Researcher: Let's start with Phe60 on the target. It is an aromatic side chain on an exposed strand, and both chains of the antibody reach it. What are we looking at?

Modeller: The target is a TF-B3 domain-containing protein from Crotonoideae; B3 domains are a plant family of DNA-binding domains. Around Phe60 lie Tyr50, Glu52 and Met54 on strands, Gly58 and Tyr59 beside it, a helical patch at Arg80 and Thr81, and a loop with Asp104, Phe106 and Thr107.

Target: MSSSTPSDHSSSSLPIFCKSLTIVDVEKKLSVPTKALKHLPSFGDNHHLYIEAMDDRGYFWSFQCSIRRNGHPKPTLSSRTWLPFVRYRNLTVGDTIKLYKEYDHFTGVNYKIQVDIIRKN

Researcher: And the binder?

Modeller: An antibody Fv, with each chain numbered sequentially from its first residue.

Starting VH and VL: VH: QVQLVESGGGLVKPGGSLRLSCAASGFTYGPIQMTWIRQAPGQGLEWVSYINLIVDLKYYADSVKGRFTISRDNAKNSLFLQMNSLRVEDTAVYYCARNGRYGSLDVWGQGTTVTVSS VL: DIQMTQSPSSLSASVGDRVTITCRASQSISKFLNWYQQKPGKAPKLLIYAADKLESGVPSRFSGSGSGTDFTLTISSLQPEDFATYYCQQGKYPSSLTFGQGTRLEIK

VH Gln33 hydrogen-bonds to the backbone of Phe60, while VL Phe32 and VL Pro94 pack against its ring. VH Tyr102 pairs backbone to backbone with Gly58. VH Ile54 and VH Val55 cover the Arg80 side.

Researcher: How firm is all this?

Modeller: Structures and binding effects here are computed, not measured, and whether any of these antibodies really binds is unknown. "The reference" means the best design so far, beginning with this one.

Researcher: Take VH Tyr102, in CDR-H3 against Gly58. Could you give me your best estimate of whether Y102T strengthens, weakens or preserves binding?

Modeller: It weakens it, by this estimate, and by a large margin. Tyr102 has its backbone pairing and also packs on Gly58. With Thr102 the model no longer places the antibody dependably, so new contacts can't be read. The likely reason is size: threonine has no aromatic ring to cover the glycine. The reference stays as it was.

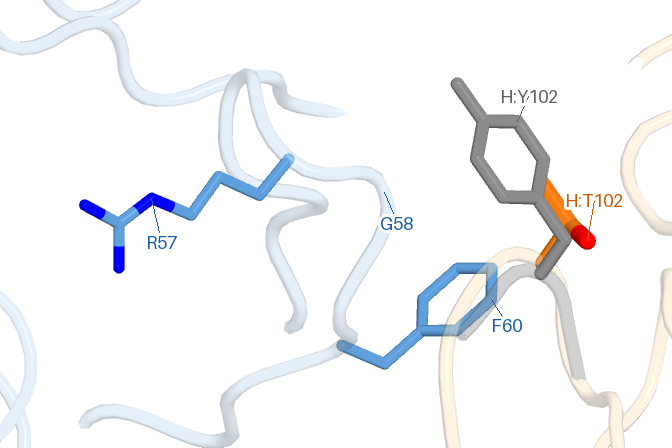
VH Y102T near the target's Arg57, Gly58 and Phe60, with the old side chain in gray, the new one in orange and target residues in blue. Dashes in these pictures mark polar contacts in a single prediction; only those that persist from model to model count as bonds in the text.

Researcher: Now CDR-L3, where VL Pro94 lies on Phe60. What is the expected affinity change for P94R?

Modeller: An increase, a plain one. Proline only packs on Phe60. Arg94 keeps that packing and adds a salt bridge with Glu52, and VH Val55 also comes to pack on Ser62. Opposite charges meeting at Glu52 probably explain the gain. This mutant becomes the reference.

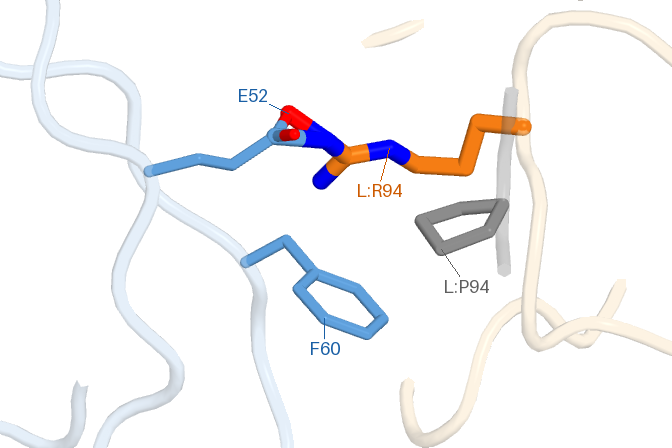
VL P94R beside the target's Glu52 and Phe60.

Researcher: On the helical side, VH Ile54 in CDR-H2 packs on Arg80, Thr81 and Pro84. How does binding shift, if at all, with I54L?

Modeller: It isn't predicted to shift. Leu54 still packs on Pro84 and its backbone hydrogen-bonds to Arg80, as does that of neighbouring VH Leu53, though the packing on Thr81 goes. The two side chains are equally greasy and alike in size, which may be why little changes. The edit isn't kept.

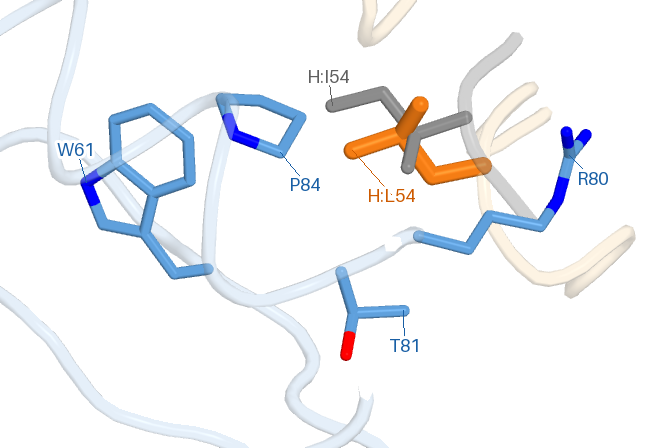
VH I54L near the target's Trp61, Arg80, Thr81 and Pro84.

Researcher: Next, three edits at once: VH P31R + VH R101Q + VL F32V. Pro31 packs on Tyr59 and Trp61, Arg101 on Arg57, Gly58 and Tyr59, and Phe32 on Met54 and Phe60. Which direction does binding move?

Modeller: Nowhere, in the prediction; it stays flat. Arg31 keeps only Trp61. Gln101 hydrogen-bonds to the backbone of Arg57 and still packs on Tyr59. Val32 loses steady contact with the target, plausibly because it is so much smaller than phenylalanine. Small gains elsewhere, such as a hydrogen bond from VH Tyr59 to Glu52, may offset that, but the edits can't be separated. The reference is unchanged.

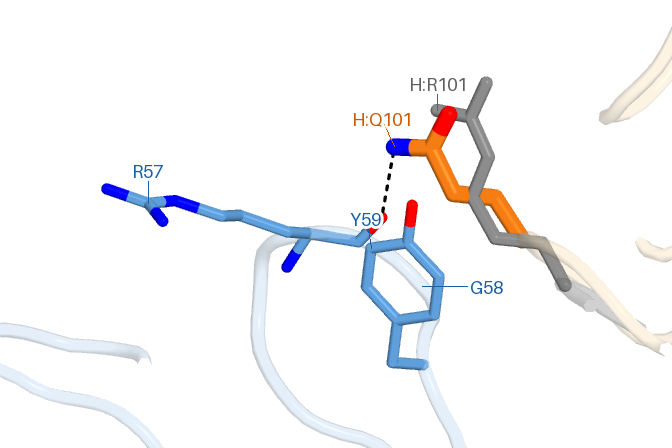
VH R101Q near the target's Arg57, Gly58 and Tyr59.

Researcher: Another trio: VH G100N + VL F32Y + VL R94S. Does it strengthen, weaken or preserve binding, at your best estimate?

Modeller: It weakens it, by this estimate, and heavily. In the reference Gly100 only grazes Tyr59, Phe32 packs on Met54 and Phe60, and Arg94 holds Glu52. The mutant has no dependable placement, so there are no new contacts to compare. Serine can't replace arginine's charge opposite Glu52, which probably contributes, but no single edit can be blamed. The reference stands.

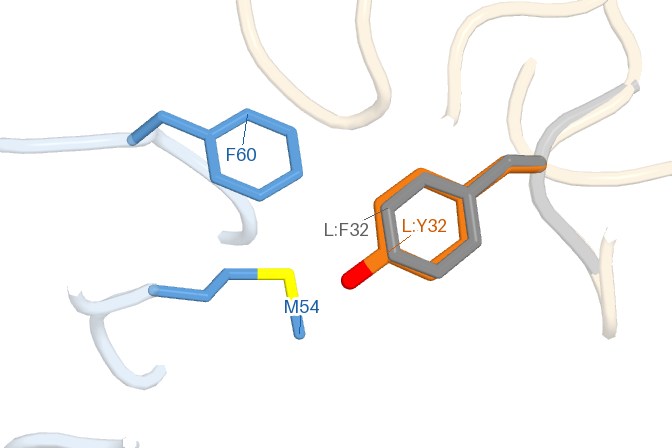
VL F32Y laid onto the earlier design's pose, near the target's Met54 and Phe60.

Researcher: And VH N52D + VL G91H + VL R94I? Asn52 and Gly91 make only slight contact, with Ser62 and Phe60 respectively. What is the expected affinity change?

Modeller: A decrease, again a large one. The model loses its confident placement here too. Isoleucine is uncharged, so the salt bridge with Glu52 can't form, a likely part of the loss. The shares of Asp52 and His91 remain unknown. None of the three is carried forward.

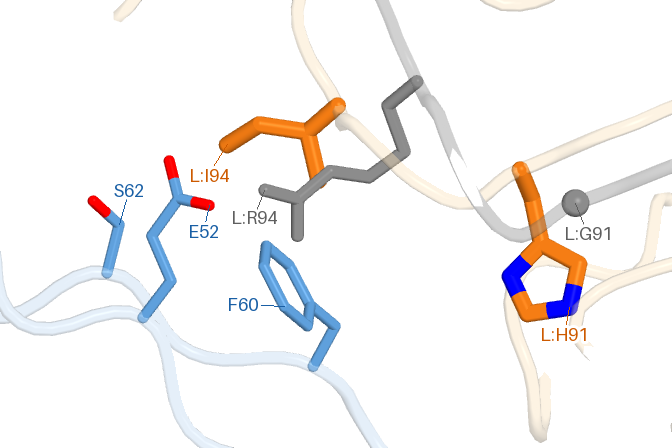
VL R94I and VL G91H near the target's Glu52, Phe60 and Ser62.

Researcher: VH Val55 in CDR-H2 packs on Tyr50 and Ser62. Does binding shift with V55I?

Modeller: By prediction, it doesn't. Ile55 stays on Tyr50 and lets go of Ser62. Both side chains are aliphatic and differ by one carbon, which fits a flat result. Valine stays in the reference.

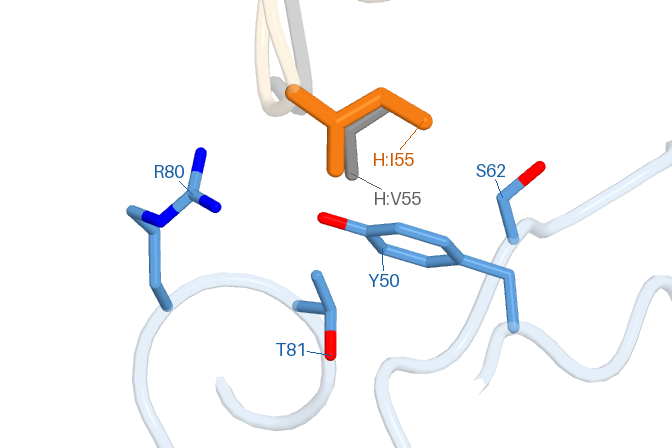
VH V55I near the target's Tyr50, Ser62, Arg80 and Thr81.

Researcher: Back to CDR-H3. VH Gly103 has no side chain and just grazes Phe60. Which direction does binding move with G103R?

Modeller: Upward, as predicted, and plainly so. Arg103 forms a salt bridge with Glu52 and packs on Phe60, so Glu52 now has a positive partner from each chain. VH Asn52 also gains a hydrogen bond to Ser62, while Ile54 loses its packing on Arg80 and Pro84. The added charge opposite Glu52 is the likely source of the gain. G103R joins P94R in the reference.

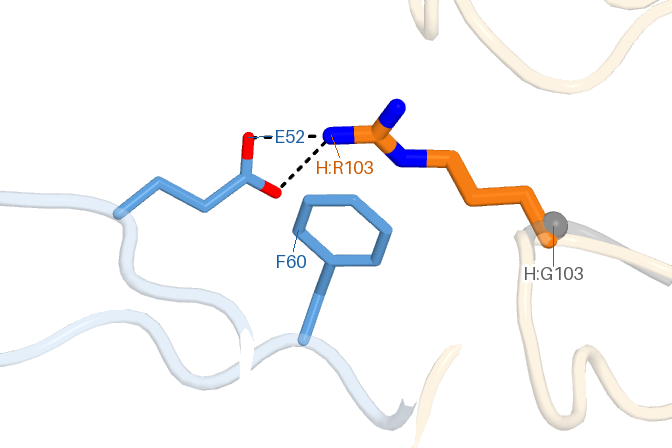
VH G103R beside the target's Glu52 and Phe60.

Researcher: VH Tyr29 sits in CDR-H1, packing on Arg87 and Tyr88. Does Y29F strengthen, weaken or preserve binding?

Modeller: It preserves it, by this estimate. Phe29 has no steady contact with the target, yet the prediction barely moves, which suggests that Tyr29's packing counts for little. The reference keeps tyrosine.

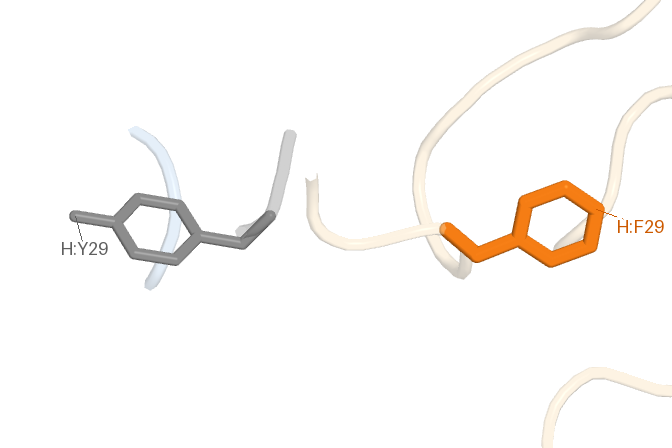
VH Y29F, with the old binder laid onto the new pose and no target residue close enough to be drawn.

Researcher: In CDR-L1, VL Ser28 only brushes Phe106. What is the expected affinity change for S28N?

Modeller: None to speak of. The larger Asn28 does pack on Phe106, but the extra contact brings no predicted benefit. Both residues are polar and uncharged, so the change in character is small. Serine stays.

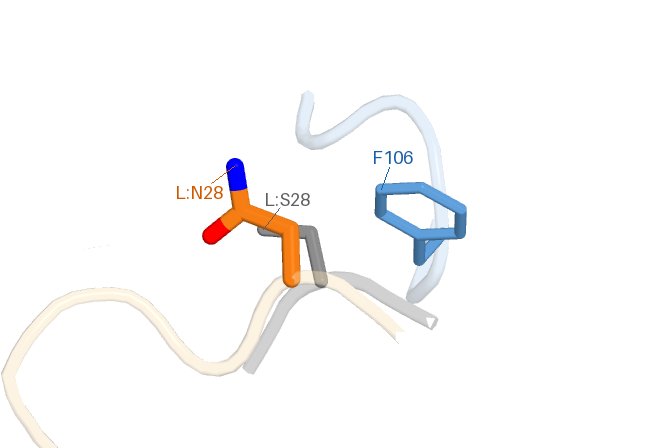
VL S28N beside the target's Phe106.

Researcher: The reference has changed since V55I came up, and VH Val55 now packs on Tyr50 alone. How does binding shift if V55I is made here?

Modeller: It isn't expected to shift this time either. Ile55 keeps Tyr50 and picks up Ser62, the reverse of the earlier contact change, with the same flat outcome. The Ser62 contact therefore seems to matter little. Valine is retained.

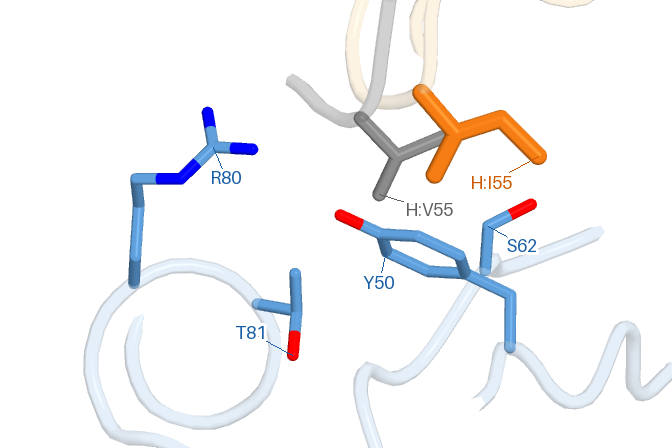
VH V55I in the later reference, near the target's Tyr50, Ser62, Arg80 and Thr81.

Researcher: Consider VH K58T + VH R103L + VL R94P, which returns position 94 to its starting proline. Lys58 has no steady contact. Which direction does binding move?

Modeller: Downward, in the prediction, and far. No dependable placement survives. Two of these edits remove both arginines that pair with Glu52, leaving its negative charge without those partners, and that is the probable cause. The trio still doesn't show how much each edit costs. The reference holds.

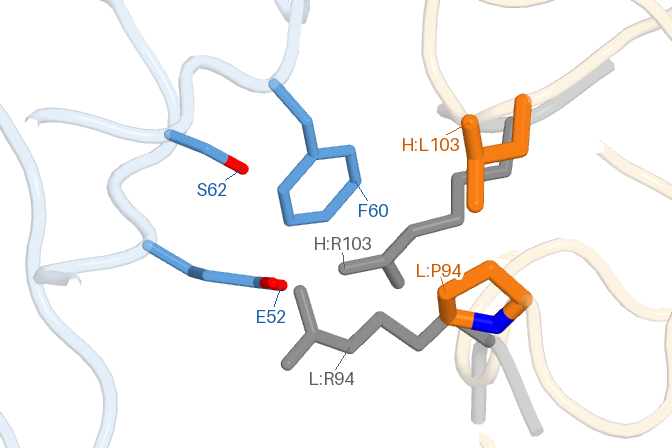
VH R103L and VL R94P near the target's Glu52, Phe60 and Ser62.

Researcher: VH Tyr29 again, this time to a charged residue. Does Y29R strengthen, weaken or preserve binding?

Modeller: It preserves it, by this estimate. Arg29 still packs on Arg87 but leaves Tyr88. As with phenylalanine, losing contact here costs nothing noticeable, so the position looks peripheral. Tyrosine remains.

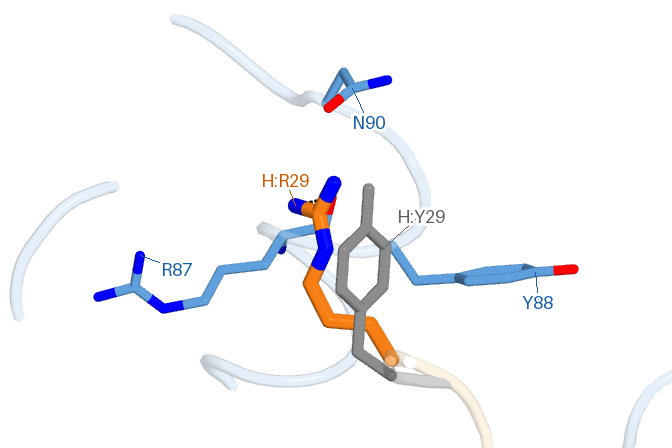
VH Y29R near the target's Arg87, Tyr88 and Asn90.

Researcher: Now VH I54W + VL F32I + VL Y93W. Ile54 makes a backbone hydrogen bond to Arg80 and packs on Thr81, Phe32 packs on Met54 and Phe60, and Tyr93 on Phe106 and Thr107. What is the expected affinity change?

Modeller: A decrease, a plain one. Trp54 packs on Pro84 but gives up Arg80 and Thr81. Ile32 and Trp93 only graze their old neighbours, and VH Gln33 loses its hydrogen bond to the backbone of Phe60. Bulky tryptophan may fit poorly at one or both sites, but the trio hides which edit matters most. The reference is unchanged.

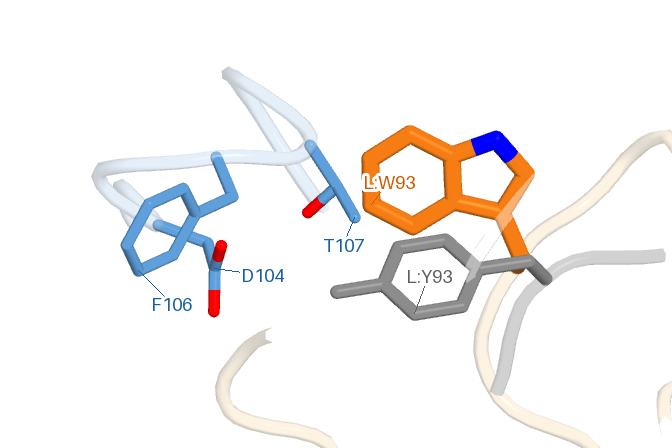
VL Y93W near the target's Asp104, Phe106 and Thr107.

Researcher: One more set: VH I32F + VL S30K + VL Y93D. Ile32 and Ser30 have no steady contact in the reference, and Tyr93 still packs on Phe106 and Thr107. How does binding shift?

Modeller: It shifts upward, by prediction, and plainly. Lys30 forms a salt bridge with Asp104, Phe32 in VH just reaches Tyr59, and Asp93 drops Tyr93's contacts. The new pairing of opposite charges is the likeliest help, but no mutant tests it alone. All three edits enter the reference.

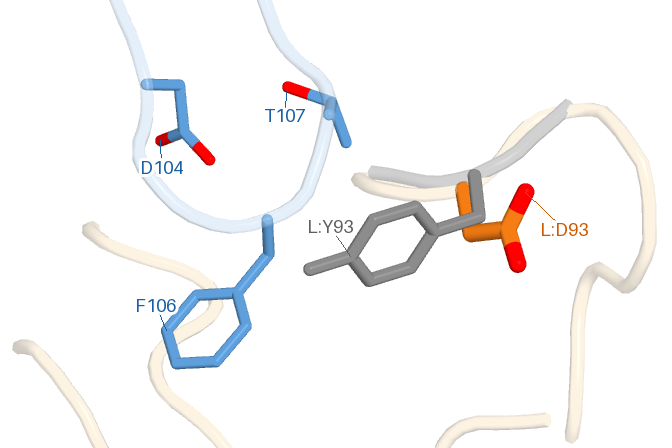
VL Y93D near the target's Asp104, Phe106 and Thr107.

Researcher: In this reference VH Tyr29 only grazes Tyr88. Which direction does binding move with Y29I?

Modeller: Downward, by prediction, and plainly. Ile29 makes no steady contact, but neither did Phe29, so local contact doesn't explain the drop. The whole pose shifts: Gln33 loses Phe60's backbone, Ile54's backbone loses Arg80, and Val55 leaves Ser62. Why isoleucine would cause that isn't clear. The edit is dropped.

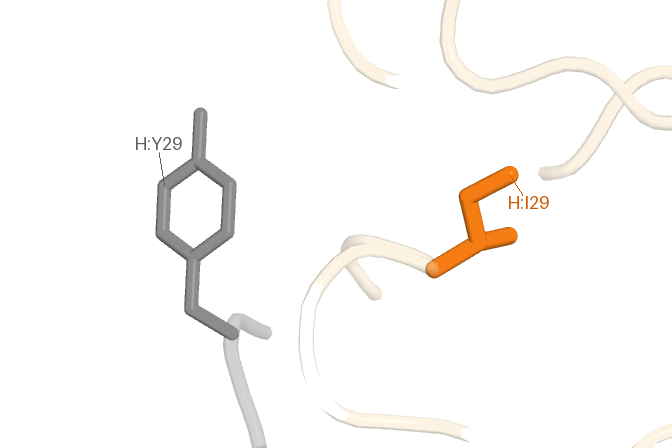
VH Y29I, with the old binder laid onto the new pose and no target residue close enough to be drawn.

Researcher: So which design ends up best?

Modeller: The one carrying VL P94R, VH G103R, and the trio VH I32F + VL S30K + VL Y93D. It is predicted to bind far better than the start, with a confident interface.

Final VH and VL: VH: QVQLVESGGGLVKPGGSLRLSCAASGFTYGPFQMTWIRQAPGQGLEWVSYINLIVDLKYYADSVKGRFTISRDNAKNSLFLQMNSLRVEDTAVYYCARNGRYRSLDVWGQGTTVTVSS VL: DIQMTQSPSSLSASVGDRVTITCRASQSIKKFLNWYQQKPGKAPKLLIYAADKLESGVPSRFSGSGSGTDFTLTISSLQPEDFATYYCQQGKDRSSLTFGQGTRLEIK

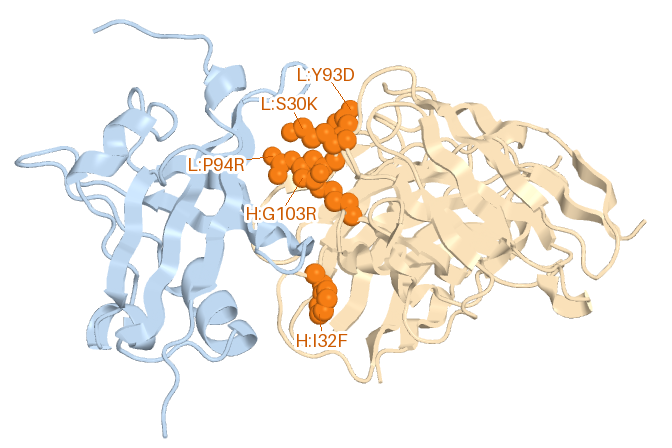
The whole final complex, target in pale blue and binder in pale orange, with side chains that differ from the start as orange spheres.

Researcher: What does this target want from a binder, then?

Modeller: The predictions favor positive charge facing its acidic residues. Arginine at VL 94 and VH 103 suits Glu52, and each helped when added alone. Lysine at VL 30 pairs with Asp104, as does VL Lys92 in the final model, though Lys30's benefit was seen only alongside other edits.

Researcher: And the uncharged positions?

Modeller: Keep an aromatic tyrosine at VH 102 over Gly58, and VH Gln33 on Phe60's backbone. VH 54 and 55 want modest aliphatic side chains: leucine is tolerated at 54 and isoleucine at 55. VL Phe32 fills the space by Met54 and Phe60, but its replacements came only in groups, with mixed results, so its importance is unsettled.

Researcher: What should be avoided?

Modeller: Threonine at VH 102, and edits that strip the arginines facing Glu52. Be wary of tryptophan at VH 54 or VL 93, though those were tried only together. VH 29 accepts phenylalanine or arginine, but isoleucine there is predicted to hurt. And extra contact alone is a poor guide: Asn28 in VL gained some, with no predicted benefit.